Student: The target is a bacterial nuclear transport factor 2 family protein.

Target sequence: MNTNENNNALVIAKAYFEAMANKDIEKLMTLVSDKVTTTSPLGNLEGRESFQNFAEGFARMINKLTLITAFGDNKEAVIVYHSNTIPVPDATVAEYIVVEDNKISSVQVIYDGTPFAAYAATQSKH

Starting nanobody sequence: QVQLVETGGGLVQPGGSLKLSCAASGSVSGIDMSGWYRQAPGKQRELVATMFIGGFTKSEDSVKGRFTISRDNAKNTVYLQMNSLKPEDTAVYYCNAVIFGPGVLNYWGQGTQVTVSS

Structure prediction before any mutation:
């Protein structure tokens, strides 16, 4: 099989990371399908509206995202990045991304959720 | 500027149930996390349940799935459903709201008393 496309899902996944890291929600939403699904250690989301609501909240938490690596082909990709957020300054995150019809159709976010739970617990010290 | 008011506390027998409400008013857009905490006399305030960004929830081990946090976005209200109550659940219950932005803003209610006594 030979295509003239240059690892389409990888290209889209990198654009997704850059939009997220720059807090560019408008650009980010151009990359996802209407029926995008999102899975994560904290739960699952269905559809564009739920994805956008989550992305807007995540953007408020981000101090800095730094890409570590990305791999992919025409259909799927994995990005790995360091995440510095207000509640958890030091986390490594992987996202497995599937692309259909040049739009992200699913994202699986993979990270250790324990530090986020610990952050919530530290609020009790007031 | 967010104001939080807890209601629903009271006296209940062991094994009973209560549902606490935390009504938010003011500049409520942008609340990113909510939580329920409790403080028994002479003890430190402890986390009971959290609602994270995106509506994901967690109840702490001490309440072992007996307590469930939920939200009604139309009413800007977060709830704590408390089932199978035990005397050790006796405490003042507080709700908390967190807004992430240029800094972190924490808002607390004044609390509601829950007393579990036979």
């Amino acid at each position: 099989m030979n295509t003239n496309e240059n690892n389409n899902a990888l290209v889209i996944a990198k654009a997704y990371f850059e939009a997220m890291a720059n807090k560019d929600i408008e650009k980010l939403m151009t990359l996802v399908s209407d029926k995008v699904t999102t899975t994560s250690p904290l739960g699952n989301l269905e559809g564009r509206e739920s994805f956008q609501n989550f992305a807007e909240g995540f953007a408020r938490m981000i101090n800095k995202l730094t890409l570590i690596t990305a791999f992919g082909d025409n259909k799927e990709a994995v990005i790995v990045y360091h995440s510095n957020t207000i509640p958890v300054p030091d986390a490594t995150v992987a996202e497995y991304i599937v692309v259909e019809d040049n739009k992200i159709s699913s994202v699986q976010v993979i990270y250790d959720g324990t530090p986020f739970a610990a952050y919530a617990a530290t609020q009790s010290k007031h | 500027q967010v104001q939080l008011v807890e209601t629903g506390g009271g006296l209940v027998q062991p094994g009973g149930s209560l549902k606490l409400s935390c009504a938010a008013s003011g500049s409520v857009s942008g609340i990113d996390m909510s939580g329920w905490y409790r403080q028994a006399p002479g003890k430190q305030r402890e986390l009971v349940a959290t609602m994270f960004i995106g509506g994901f929830t967690k109840s702490e081990d001490s309440v072992k799935g007996r307590f469930t946090i939920s939200r009604d976005n139309a009413k800007n209200t977060v709830y704590l459903q408390m089932n199978s109550l035990k005397p050790e659940d006796t405490a003042v219950y507080y709700c908390n709201a967190v807004i992430f932005g240029p800094g972190v803003l924490n808002y607390w209610g004044q609390g509601t008393q829950v007393t579990v006594s036979s």

Tutor: All the structures and binding effects we discuss are computed predictions, not measurements.

Student: With each chain numbered sequentially, the first step is F56G in the binder's CDR2. F56 rests against target L42, G43, N44, L45 and F54. What happens without the ring?

Tutor: The modelled interaction gets weaker, and the binder can no longer be placed reliably. Glycine probably leaves this largely hydrophobic patch uncovered and may loosen the loop. The starting design remains the parent sequence, on which the next step builds.

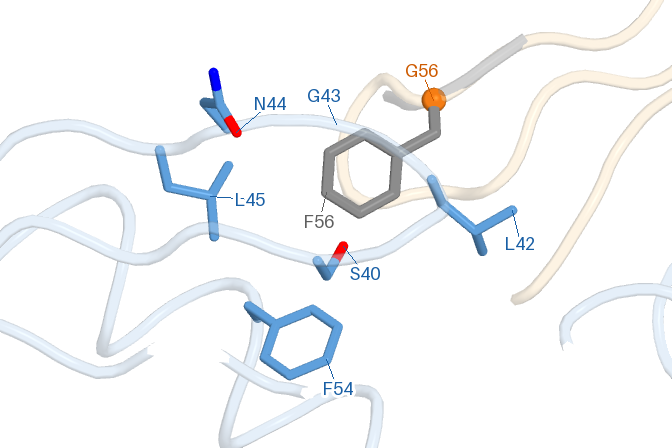
F56G overlaid on the parent's pose near target L42, L45 and F54, with the old side chain gray, the new residue orange and target residues blue. The close-ups each come from a single predicted structure, whose polar contacts are dashed; a bond that most other predictions lack is treated as absent in the text.

Student: Next come G30D and M33V in CDR1. G30 only grazes target R60, and M33 has no consistent contact.

Tutor: The pair is predicted to be deleterious and is dropped. No dependable binding arrangement emerges, so contacts cannot explain the loss, and either substitution could be responsible.

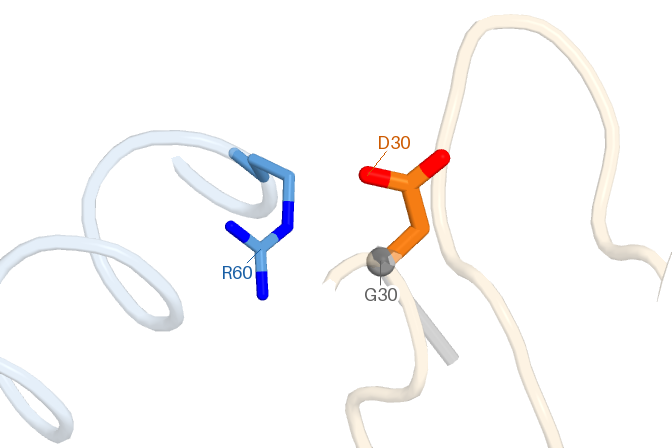
The binder's G30D beside target R60.

Student: Binder D32, also in CDR1, lies against target R60 and forms a salt bridge with it. What does D32W do?

Tutor: Its predicted effect is negative, and the binder's position becomes uncertain. Tryptophan cannot supply the charge that pairs with arginine, and its bulk may also be hard to accommodate. D32 stays.

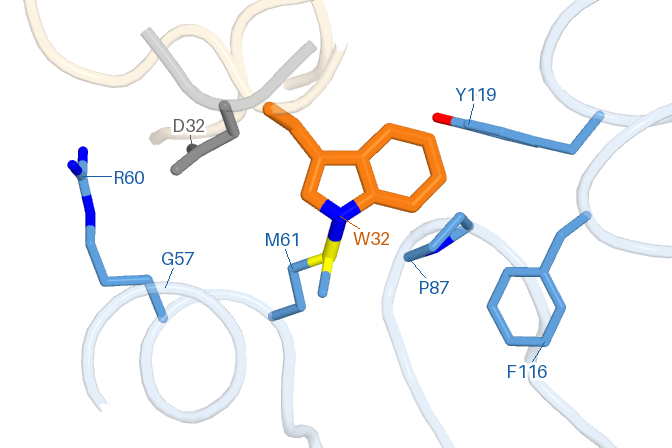
D32W with target residues including R60, M61 and Y119.

Student: And D32G, which removes the same salt bridge to target R60 without adding bulk?

Tutor: That also weakens the modelled interaction, again leaving no trustworthy placement. Since a large and a tiny replacement both lose ground, the missing carboxylate is the likeliest shared cause. The parent sequence is unchanged.

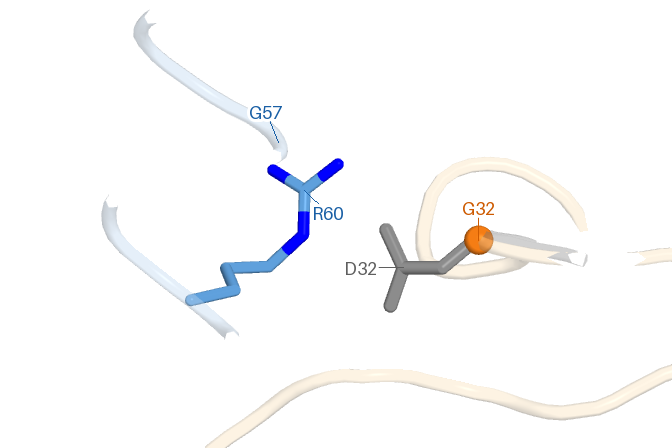
D32G overlaid on the parent's pose, near target G57 and R60.

Student: What about G30K with K58L? Binder G30 brushes target R60, while K58, in CDR2, just reaches target A117.

Tutor: The modelled interaction gets much stronger, and both enter the parent sequence. L58 settles against target L42 and A117, whereas K30 finds no stable partner. Binder R45 and W108 gain hydrogen bonds to the backbone of target S124 and H126, respectively, and binder N106 meets H126, though binder F100 loses target R60. Leucine plausibly suits its nonpolar neighbours better than a charged lysine, but this step does not separate the two substitutions.

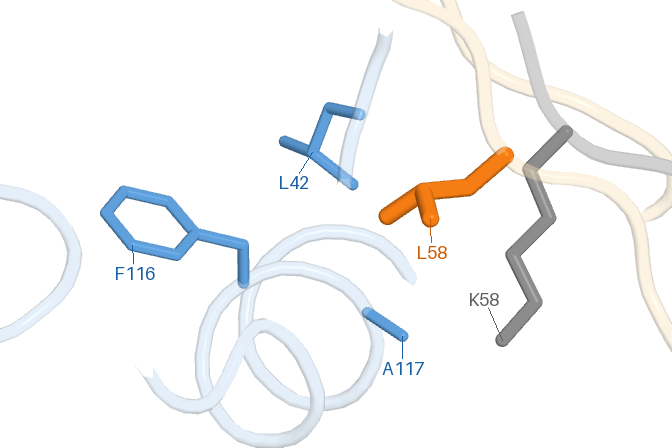
K58L beside target L42, F116 and A117.

Student: The next step pairs V28I in CDR1 with I53F in CDR2. V28 makes no lasting contact, and I53 sits against target G57 and M61.

Tutor: Together they are predicted to be neutral, so neither is kept. I28 still has no steady partner, while F53 adds target F54 and F58. Elsewhere, binder M33 reaches target Q123, binder F56 reaches target S40, and binder T57 forms a backbone hydrogen bond with target L42. A wider contact surface need not improve the prediction.

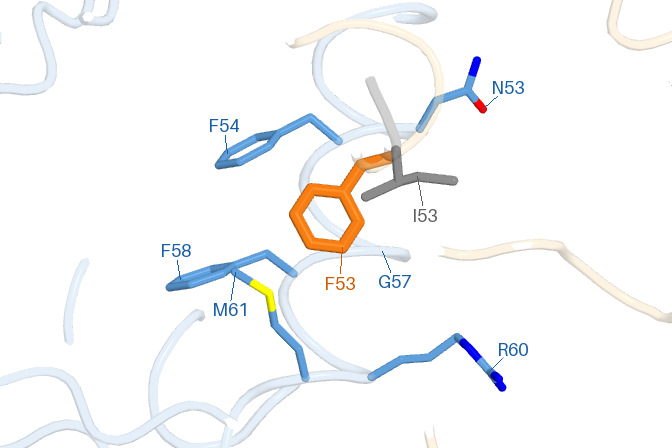
I53F among target F54, G57, F58 and M61.

Student: In CDR3, G101 makes only glancing contact with target I86. How does G101L fare?

Tutor: The predicted effect is positive, and L101 is carried forward. It lies against target R60, and the binder's framework Y37 gains contact with target A120. Leucine may cover the nonpolar stem of the arginine, and replacing glycine may also steady the loop.

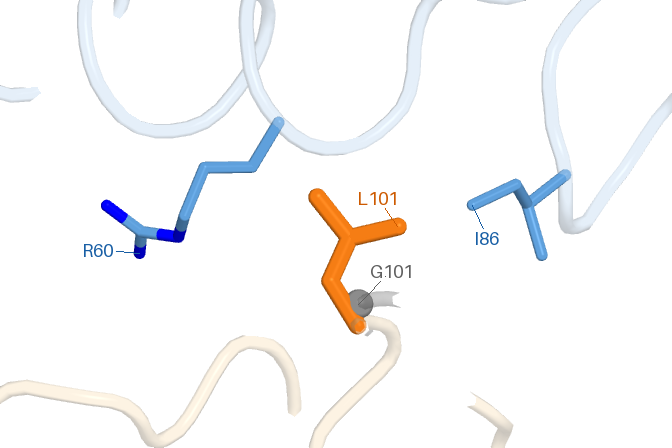
G101L near target R60 and I86.

Student: Now M33Q comes with L58K. In the current parent sequence, M33 contacts target Y119 and A120, and L58 contacts target L42, F116 and A117.

Tutor: This is predicted to be strongly deleterious, with no reliable model of the complex, and both are discarded. Each puts a polar group where a hydrophobic side chain meets the target's helix, and burying those groups is probably costly. That fits a preference for leucine at 58, although M33Q could account for some or all of the loss.

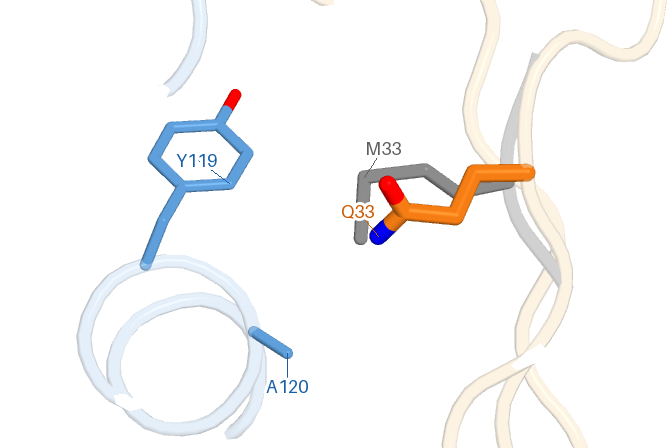
M33Q overlaid on the parent's pose, beside target Y119 and A120.

Student: Binder I53 now rests on target G57. What is the prediction for I53Y?

Tutor: The modelled interaction gets stronger, and Y53 joins the parent sequence. It spans target E56, G57 and R60. The backbone of binder S29 gains a hydrogen bond to R60, and binder L101 reaches target I86, while binder Y37 loses its packing against target A120. Lacking a side chain, G57 probably leaves room for a ring on the helix, with the tyrosine hydroxyl suited to the charged neighbours.

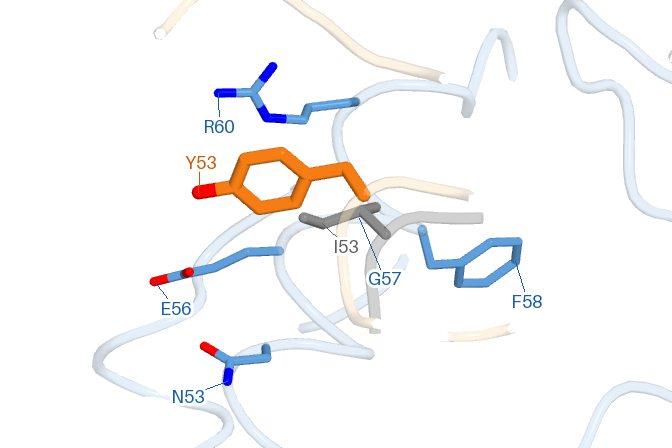
I53Y beside target E56, G57 and R60.

Student: Then F56L and T57Y arrive together in CDR2. F56 covers target L42, G43, L45 and F54, and T57 lightly touches L42.

Tutor: The pair is predicted to be beneficial, and both are kept. L56 holds target L42, G43 and F54 but gives up L45. Y57 makes a backbone-to-backbone hydrogen bond with L42, which binder F52 now also contacts, while binder T50 eases away from target A120. Leucine apparently supplies enough of the hydrophobic surface that glycine lacks at 56, though neither substitution can be credited alone.

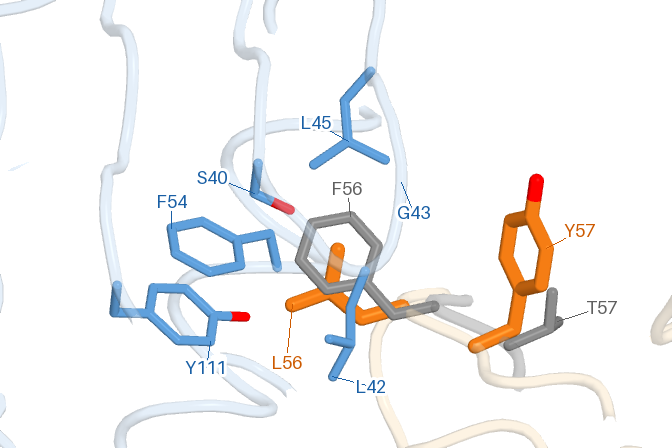
F56L and T57Y with target L42, G43, L45 and F54.

Student: S34 in CDR1 has no regular contact with the target. Does S34A matter?

Tutor: The modelled interaction is about as strong as before, so S34 stays. Alanine makes no steady contact either. Binder K30 and L101 pick up target R60, while binder S29 loses its hydrogen bond and Y53 loses target E56 and R60. These shifts may offset one another, or those particular contacts may be dispensable.

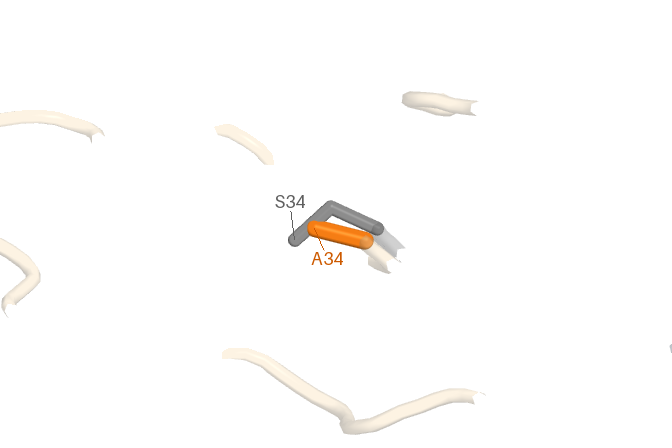
The binder's S34A, with no target residue close enough to draw.

Student: What about Y53L, replacing the ring that lies across target E56, G57 and R60?

Tutor: Here the predicted effect is negative, and tyrosine is retained. L53 still reaches G57 and R60 but not E56, and binder S29 loses its hydrogen bond to R60. Leucine probably matches this partly charged stretch of helix less well.

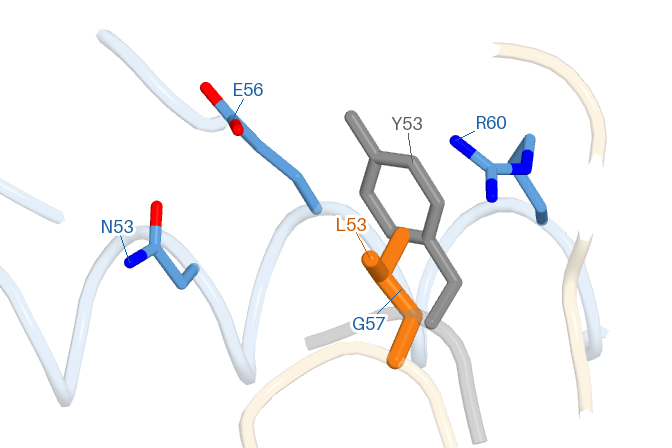
Y53L near target N53, E56, G57 and R60.

Student: Binder D32 still forms its salt bridge with target R60. How does D32Y turn out in this parent sequence?

Tutor: The modelled interaction gets much weaker, and the way the binder sits is left unresolved. As with tryptophan and glycine, the negative charge is gone, which supports the inference that pairing with R60 matters. D32 is kept.

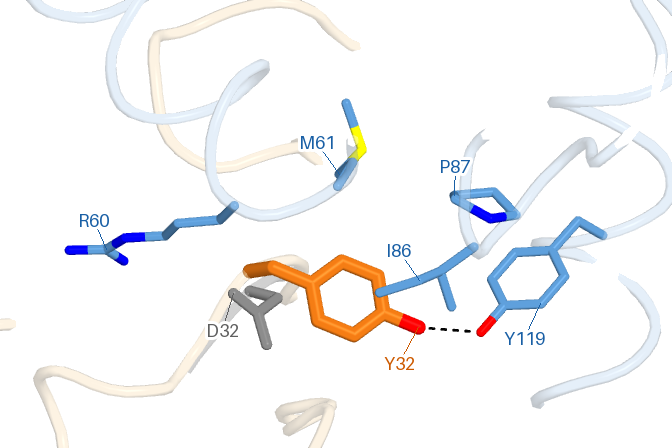
D32Y with target R60, M61, I86, P87 and Y119.

Student: T50 in CDR2 is only marginally in contact with target A120. What follows from T50K?

Tutor: A large negative effect is predicted, so T50 remains. K50 does press against A120, but binder M33 loses its own contact there. Lysine may be displacing a useful hydrophobic neighbour while bringing an unpaired charge into the interface.

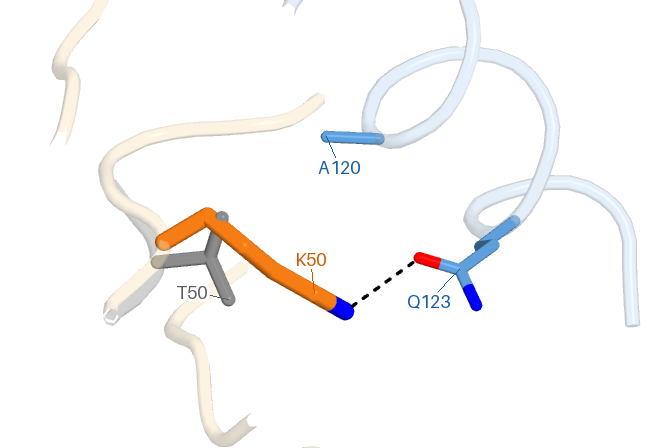
T50K beside target A120 and Q123.

Student: F100 in CDR3 nestles among target M61, I86, P87 and Y119. What does F100L do?

Tutor: It is predicted to be deleterious and is not adopted. L100 touches the same residues, binder T50 gains target A120, and binder S29 loses its bond to target R60. The unchanged partners at 100 explain little, but the larger, flat ring may fill this hydrophobic site more snugly.

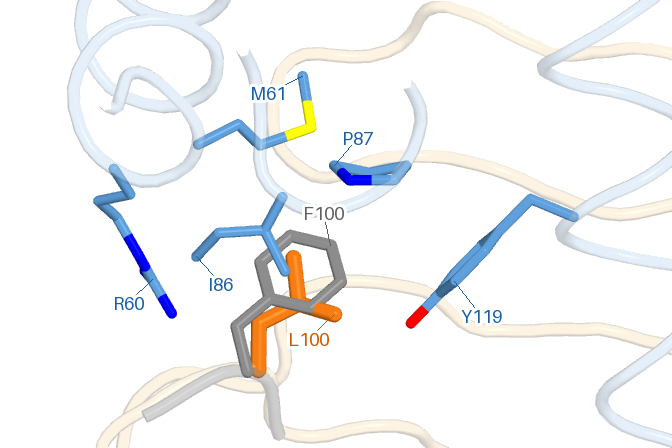
F100L among target M61, I86, P87 and Y119.

Student: Another step combines Y53F and Y57T. Binder Y53 contacts target E56, G57 and R60, and Y57 bonds through its backbone to target L42.

Tutor: The modelled interaction weakens, so both tyrosines stay. T57 preserves the backbone bond, but F53 only skims target N53, F54 and G57. Binder S29 again loses its hydrogen bond, and binder T50 gains target A120. The hydroxyl at 53 may help position the ring, although a cost from Y57T cannot be excluded.

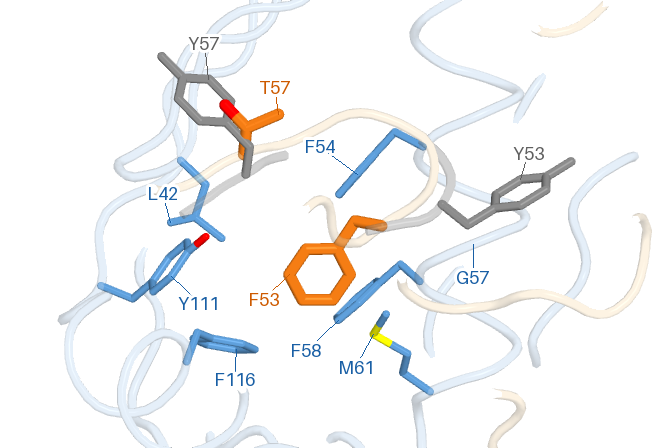
Y53F and Y57T near target L42, F54 and G57, with the parent overlaid on the variant's pose.

Student: Suppose Y53F comes with L101F instead. Y53 has those same helix contacts, and binder L101 leans on target I86.

Tutor: The predicted effect is negative, leaving the parent sequence as it is. F53 keeps target E56 and G57 but loses R60, and F101 has no persistent contact. Binder S29 and T50 shift as in the previous step. Either the missing hydroxyl or the lost I86 contact could explain the result.

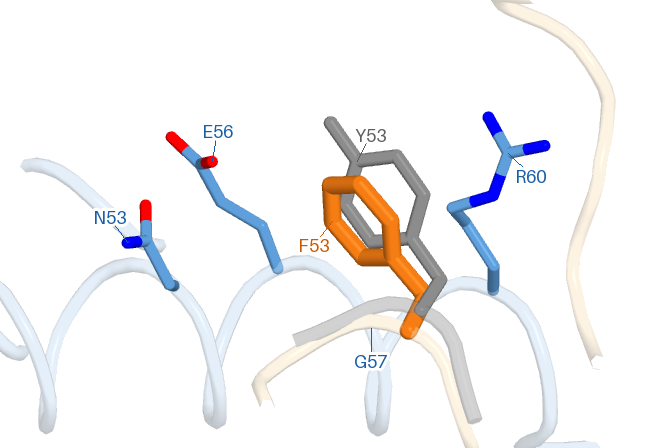
Y53F beside target N53, E56, G57 and R60.

Student: And Y53L with G54M? Binder Y53 lies along target E56, G57 and R60, while binder G54 grazes target S50, N53 and F54.

Tutor: That combination is predicted to be strongly deleterious, and neither is kept. L53 moves to target F54, G57, F58 and M61, and M54 meets target F54. Binder F52 trades target L42 for P87, and binder L56 loses target G43. Despite added contacts from binder M33 and T50, this suggests that a side chain at 54 may push CDR2 out of place, though Y53L is already unfavorable alone.

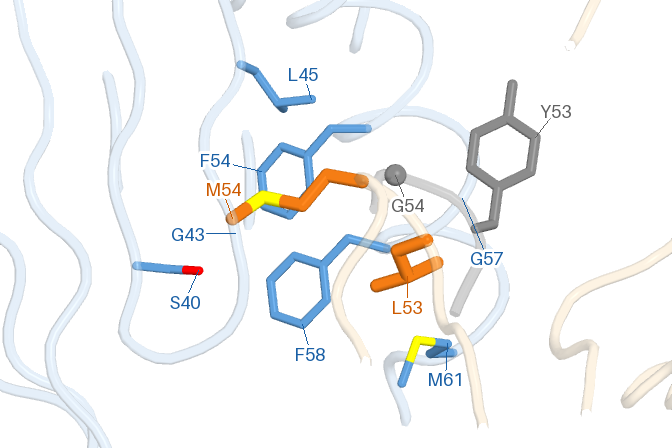
Y53L and G54M near target F54, G57, F58 and M61, with the parent overlaid on the variant's pose.

Student: Which design comes out best overall?

Tutor: The one carrying G30K, I53Y, F56L, T57Y, K58L and G101L. Its modelled interaction is much stronger than the starting design's, and its interface is predicted with confidence.

Final sequence: QVQLVETGGGLVQPGGSLKLSCAASGSVSKIDMSGWYRQAPGKQRELVATMFYGGLYLSEDSVKGRFTISRDNAKNTVYLQMNSLKPEDTAVYYCNAVIFLPGVLNYWGQGTQVTVSS

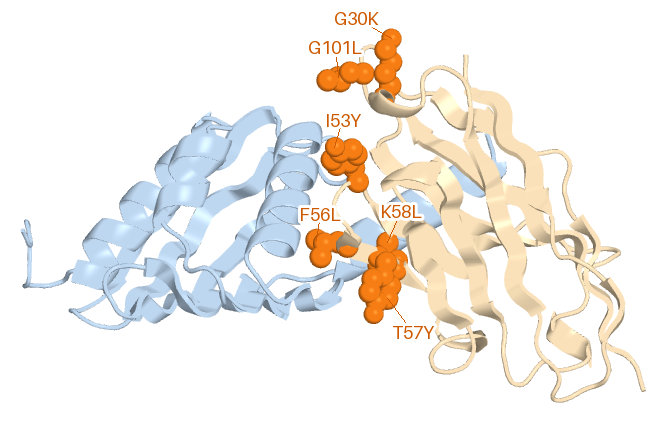
The whole final complex, with the target pale blue, the binder pale orange and side chains that differ from the start as orange spheres.

Student: So what does this target want from a binder?

Tutor: Around target R60, the predictions favor aspartate at binder position 32 for the salt bridge and tyrosine at 53 to lie along the helix. Elsewhere they favor hydrophobic side chains: leucines at 56 and 58 around target L42, phenylalanine at 100 and leucine at 101 by target I86, and methionine at 33 against target Y119 and A120. Support for M33, L56 and L58, like that for K30 and Y57, comes from paired substitutions and is less certain.

Binder Y37, R45, L47, N106 and W108 hold the target's C-terminal stretch, from A120 to H126, through packing and hydrogen bonds, though no step varies them. The predictions argue against removing the charge at 32, stripping 56 down to glycine, putting lysine at 50 or shrinking 100 to leucine, and more tentatively against polar residues at 33 and 58 or bulk at 54.